Interviewer: The target is a bacterial PadR-like transcriptional regulator: MAHSIADPPTQPLTESTFCILAALSEPRHGYAVMQWVAEATAGRVKLGPGTLYGALTGLQDKGLIVPAGEREEGAERRKVYALTERGRSALTAEVARLDGLHALGLRALETLGGGR

The starting binder is a nanobody, numbered sequentially along its chain: QVQLQESGGGLVQPGGSLRLSCAASGDNFRIVASGWYRQAPGHQRELVAVKIGERIILYTESVKGRFTISRDNARKMVYLQMNSLKPEDTAVYYCNALVKDLDADEYVVYSYWGQGTQVTVSS

How does it sit?

Designer: Against a target helix and a loop near the target's N-terminus. Binder V32, I52 and L98 cover target S89, T92, A93, V95 and A96. Binder R45 and R55 form salt bridges with target E85 and D99. CDR3 follows the loop, with binder V109 and S111 hydrogen-bonding backbone to backbone with target T10 and D7. All structures and binding effects here are computed from modelled interfaces, not measured.

Interviewer: With L98W and Y110H in CDR3, does the binder hold on differently?

Designer: Yes, its predicted hold is far weaker. W98 keeps leucine's helix contacts and adds hydrogen bonds to target S89, while H110 still meets target P9. The contacts don't explain the loss.

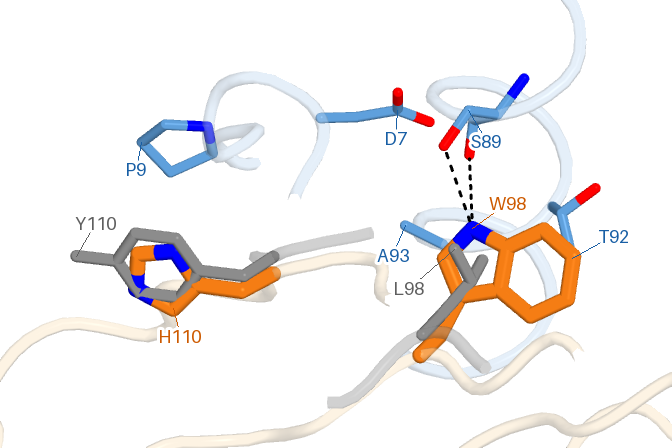
L98W and Y110H near target P9, S89, T92 and A93, with old side chains gray, new ones orange and target residues blue. Dashes in these pictures mark polar contacts in a single prediction; the discussion ignores those that don't recur across predictions.

Interviewer: Is the CDR2 mutant R55H a weaker or stronger partner?

Designer: Stronger, the prediction says. Histidine trades the salt bridge with target D99 for a hydrogen bond and packing, and binder E54's backbone also bonds to D99. The compact ring may allow a closer fit. This becomes the baseline.

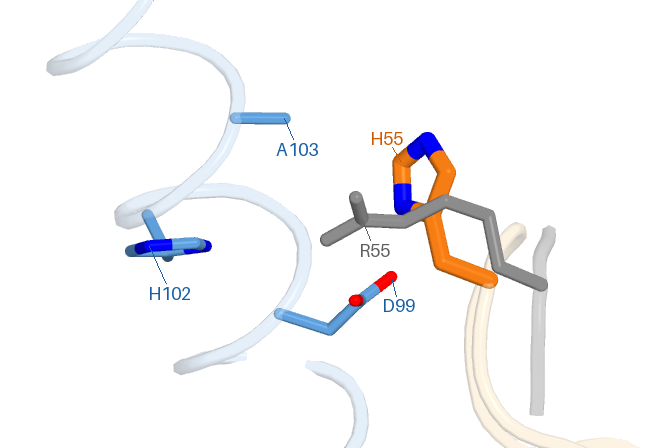
R55H with target D99, H102 and A103.

Interviewer: Is S111R, in CDR3, favourable for binding?

Designer: No, it is predicted to be very unfavourable. Serine grazes target S89 and arginine hydrogen-bonds to it, but binder V32 leaves target A96, the R45 salt bridge breaks, and V109 loses its backbone bond. The long side chain probably disturbs the seating.

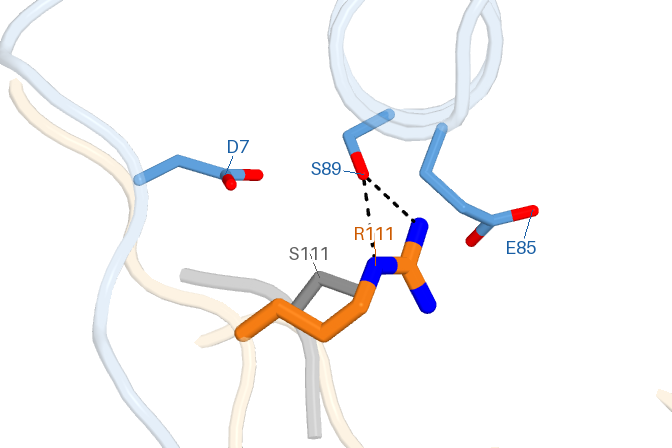
S111R with target D7, E85 and S89.

Interviewer: How do you rate A33V in CDR1 with Y110L?

Designer: Most likely very harmful. V33 rests more fully on target T92, but L110 moves from target P9 to I5. Binder V32's contact and V109's backbone bond disappear. Either substitution could be responsible.

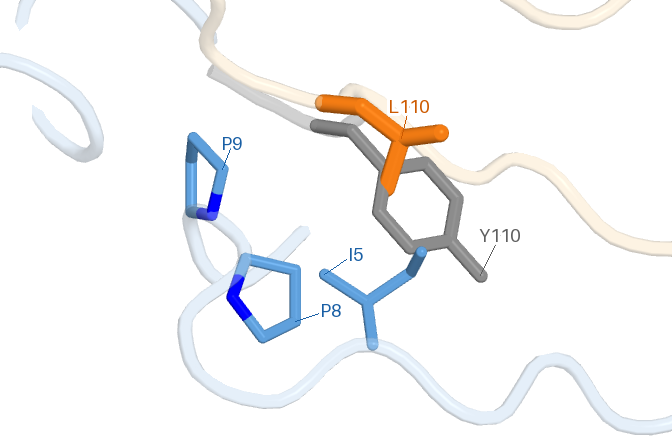
Y110L with target I5, P8 and P9.

Interviewer: How does L98A alter the interaction?

Designer: The modelled interaction is greatly diminished. Leucine spans target S89, T92 and A93, whereas alanine makes no lasting contact, and binder R45's salt bridge goes too. These small helix residues seem to need a side chain long enough to reach them.

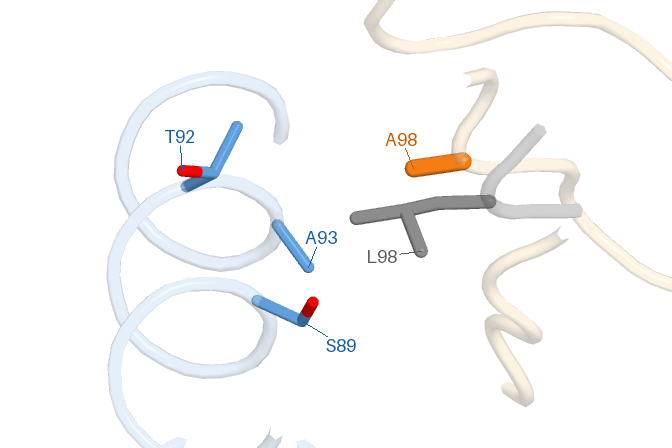
L98A with target S89, T92 and A93.

Interviewer: Would you expect S34G in CDR1 with Y107W in CDR3 to destabilise the complex?

Designer: No, it is likely stabilised, despite losing binder R45's salt bridge. Position 34 has no steady contact either way. W107 keeps tyrosine's contacts with target P12 and R97 and adds A96. The broader ring plausibly helps, though its effect isn't isolated. Both substitutions join the baseline.

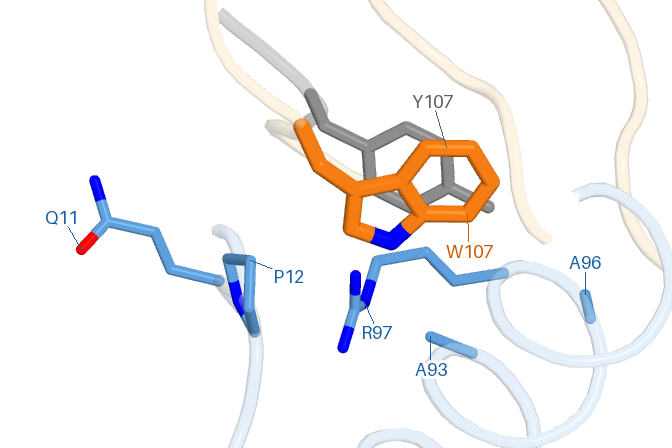
Y107W with target Q11, P12, A93, A96 and R97.

Interviewer: Does V109E change the hold?

Designer: Yes, the modelled hold weakens sharply. Glutamate loses the backbone bond to target T10 and only brushes A93. The binder shifts, and its V32 and W107 come off target A96. A charge probably suits this nonpolar spot poorly.

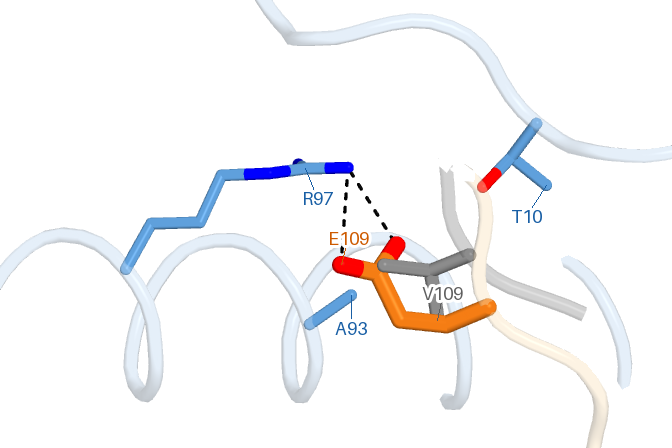
V109E with target T10, A93 and R97.

Interviewer: Is I56R, in CDR2, weaker or stronger?

Designer: Weaker, by prediction. Arginine replaces isoleucine's packing against target D99 with a salt bridge, but binder E54 and H55 lose their bonds to that aspartate. The bridge seems a poor trade.

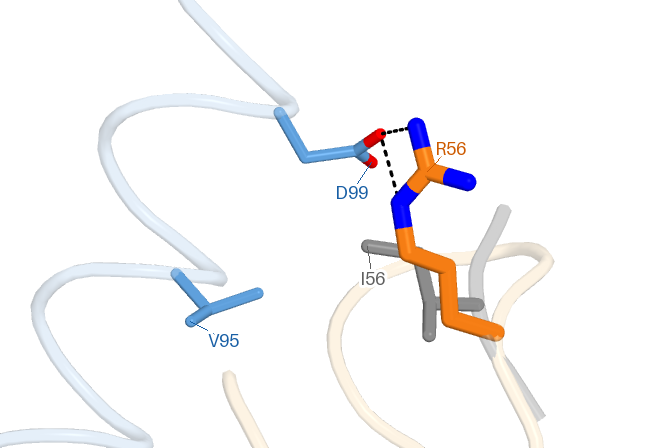
I56R with target V95 and D99.

Interviewer: Does V32A in CDR1 with Y110D favour binding?

Designer: No, the computed effect is strongly unfavourable. A32 hardly reaches target A96, and D110 leaves target P9. Binder W107 loses target P12 and A96, and V109's backbone bond goes. Both substitutions remove nonpolar surface, so either may matter.

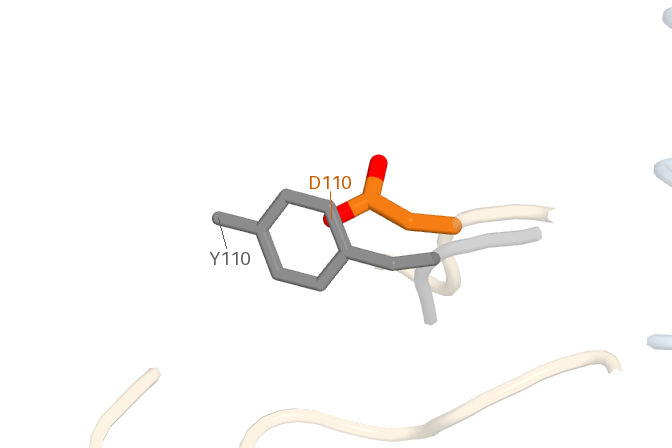
Y110D, with the old binder laid onto the new pose and no target residue close enough to draw.

Interviewer: What is your rating of L98Q with V109T?

Designer: Harmful, most likely. Q98 hydrogen-bonds to target S89's backbone but gives up T92. T109 keeps target A93 without the backbone bond to T10. Polar groups may be poor replacements here, though I can't divide the blame.

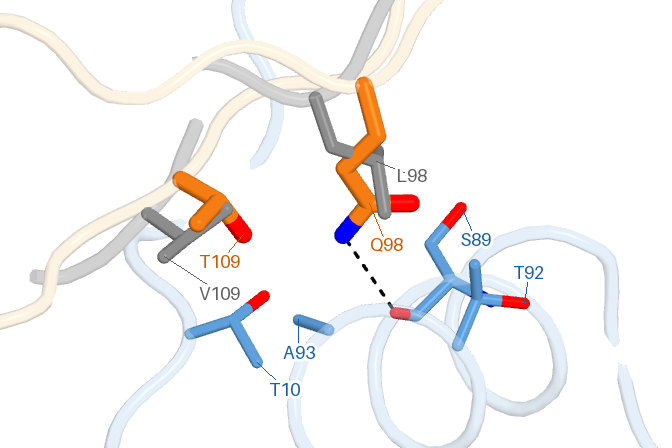
L98Q and V109T with target T10, S89, T92 and A93.

Interviewer: What does Y112T, in CDR3, do to the interaction?

Designer: It diminishes it greatly in the model. Tyrosine lies against target A6, while threonine finds no stable partner. The pose moves, costing binder V109's backbone bond and the V32 and W107 contacts with target A96. The ring may anchor this end of the interface.

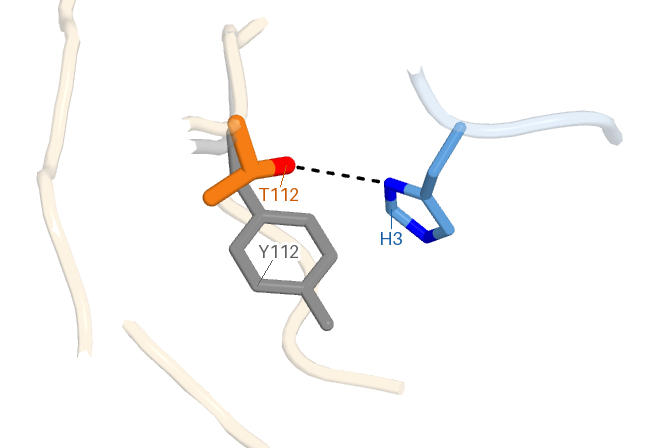
Y112T with target H3, the old binder laid onto the new pose.

Interviewer: Would G53S in CDR2 with V109A destabilise the complex?

Designer: Yes, probably severely. Glycine skims target A96 and D99, serine only D99, and binder E54's bond to D99 is lost. A109 keeps the backbone pairing with target T10 but drops A93. Binder R45's salt bridge returns, apparently without compensating.

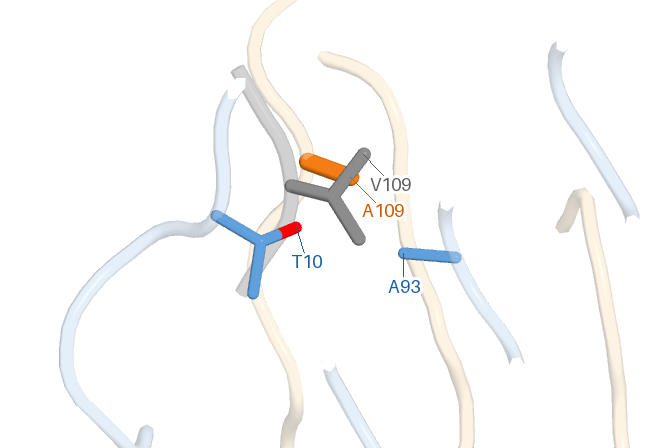
V109A with target T10 and A93.

Interviewer: Does the binder hold differently with G53Y?

Designer: Yes, far less well, as predicted. Tyrosine lies across target A96, D99 and G100, and binder R45's bridge reappears, while binder V108 leaves target P9. The contacts offer little explanation; perhaps this turn needs glycine's flexibility.

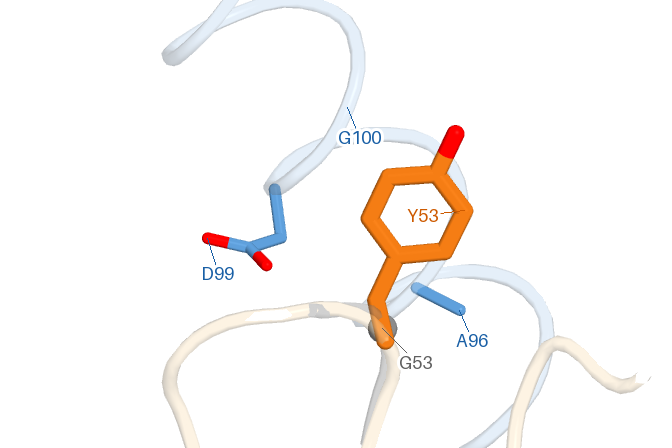
G53Y with target A96, D99 and G100.

Interviewer: Is K100E with E106G, both in CDR3, weaker or stronger?

Designer: Stronger, in the model. Binder position 100 makes no lasting contact either way, and G106 gives up glutamate's light touch on target Q11. Binder W107 now packs against Q11, perhaps because the loop settles differently. The pair enters the baseline, with neither credited alone.

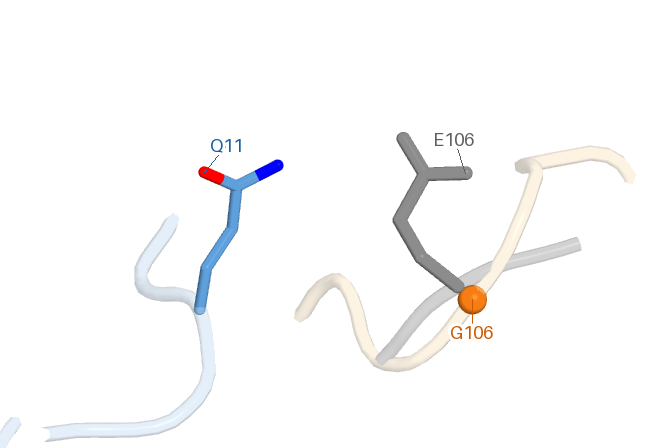
E106G with target Q11.

Interviewer: Is L98V with V109I a favourable change?

Designer: No, it is predicted to be unfavourable. The shorter V98 only grazes target S89, T92 and A93. I109 adds target P9 but loses the backbone bond to T10, and binder W107 slides from target Q11 and A96 to A93. Hydrophobicity alone seems insufficient.

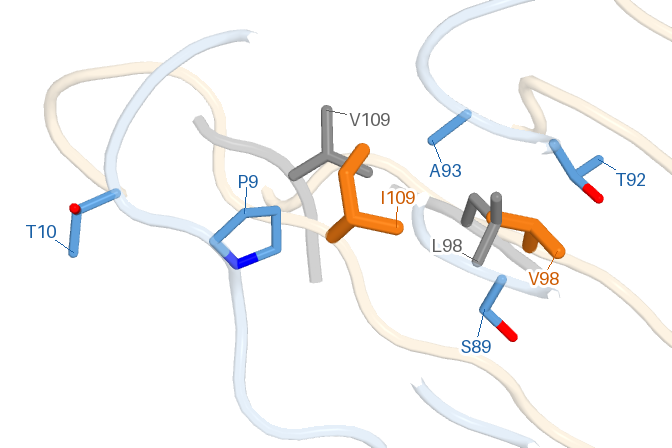
V109I and L98V with target P9, T10, S89, T92 and A93.

Interviewer: How would you rate V109T with Y110V?

Designer: Probably harmful. T109 keeps target A93 and hydrogen-bonds to T10, though no longer backbone to backbone. V110 moves from target P9 to A6. Binder L98 also loses target S89, and W107 loses A96, suggesting a poorer CDR3 fit.

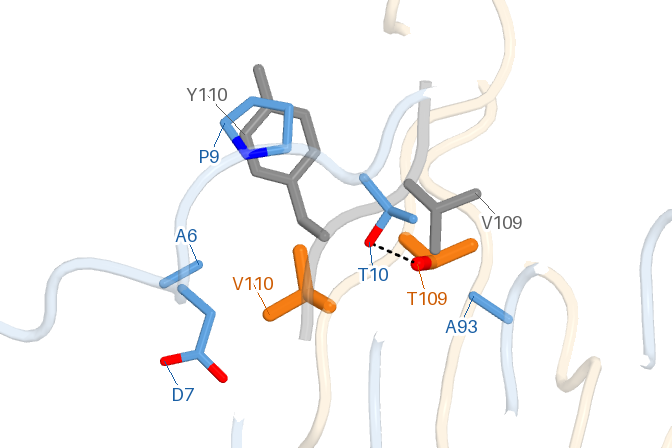
V109T and Y110V with target A6, D7, P9, T10 and A93.

Interviewer: How do I52Y and H55Y, in CDR2, affect the interaction?

Designer: It is predicted to be greatly diminished. In the baseline, I52 covers target T92, V95 and A96, and H55 bonds to target D99. The mutant has no reliable modelled placement, so I can't say what either tyrosine touches.

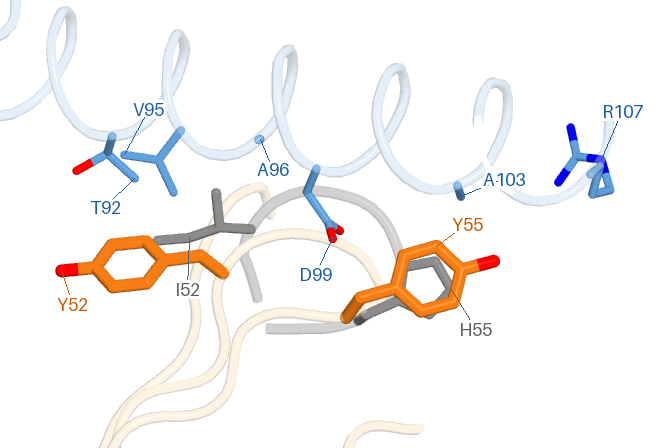
I52Y and H55Y with target T92, V95, A96, D99, A103 and R107.

Interviewer: Do you expect G53H to destabilise the complex?

Designer: Yes, that is likely. Unlike glycine, histidine presses on target A96 and hydrogen-bonds to D99, but binder E54's bond and H55's packing there are lost. Again, a side chain here seems to cost more than it brings.

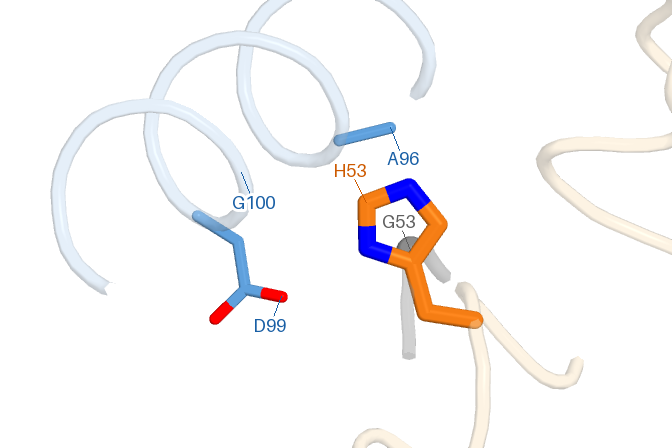
G53H with target A96, D99 and G100.

Interviewer: Do I52L and Y110Q change the hold?

Designer: Yes, the predicted hold drops steeply. L52 keeps target T92 and V95, but both it and binder W107 lose A96. Q110 retains target P9 and adds A6 and a bond to D7's backbone. Uncovering A96 may matter, though neither substitution is isolated.

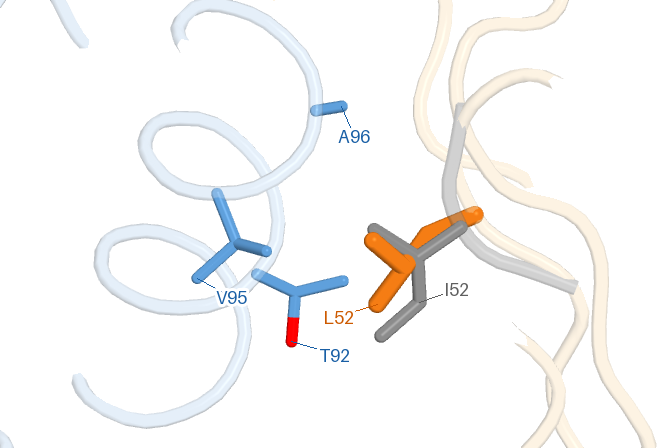
I52L with target T92, V95 and A96.

Interviewer: Which design comes out best overall?

Designer: The one carrying S34G, R55H, K100E, E106G and Y107W. It is predicted to bind far better than the start, with a confidently modelled interface: QVQLQESGGGLVQPGGSLRLSCAASGDNFRIVAGGWYRQAPGHQRELVAVKIGEHIILYTESVKGRFTISRDNARKMVYLQMNSLKPEDTAVYYCNALVEDLDADGWVVYSYWGQGTQVTVSS

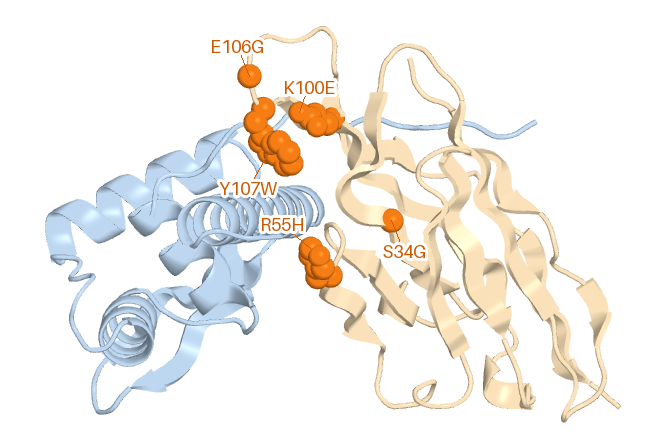
The final complex, with the target pale blue, the binder pale orange and side chains that differ from the start as orange spheres.

Interviewer: What does this target want from a binder?

Designer: The predictions favour nonpolar cover along its helix: binder L98 over target S89, T92 and A93, with V32 and I52 around target A96. A broad ring at binder 107 bridges helix and loop. At target D99, they favour binder H55, I56 and E54's backbone, with glycine kept at 53.

Along the target's loop, they favour binder V109 pairing with T10's backbone, a small residue at 111, and tyrosines at 110 and 112 against target P9 and A6, although 110 is never changed alone.

Avoid shortening binder 98 or 112, putting a negative charge at 109, or enlarging 53 or 111. New hydrogen bonds and salt bridges bring no predicted gain in these mutants when the existing fit is lost.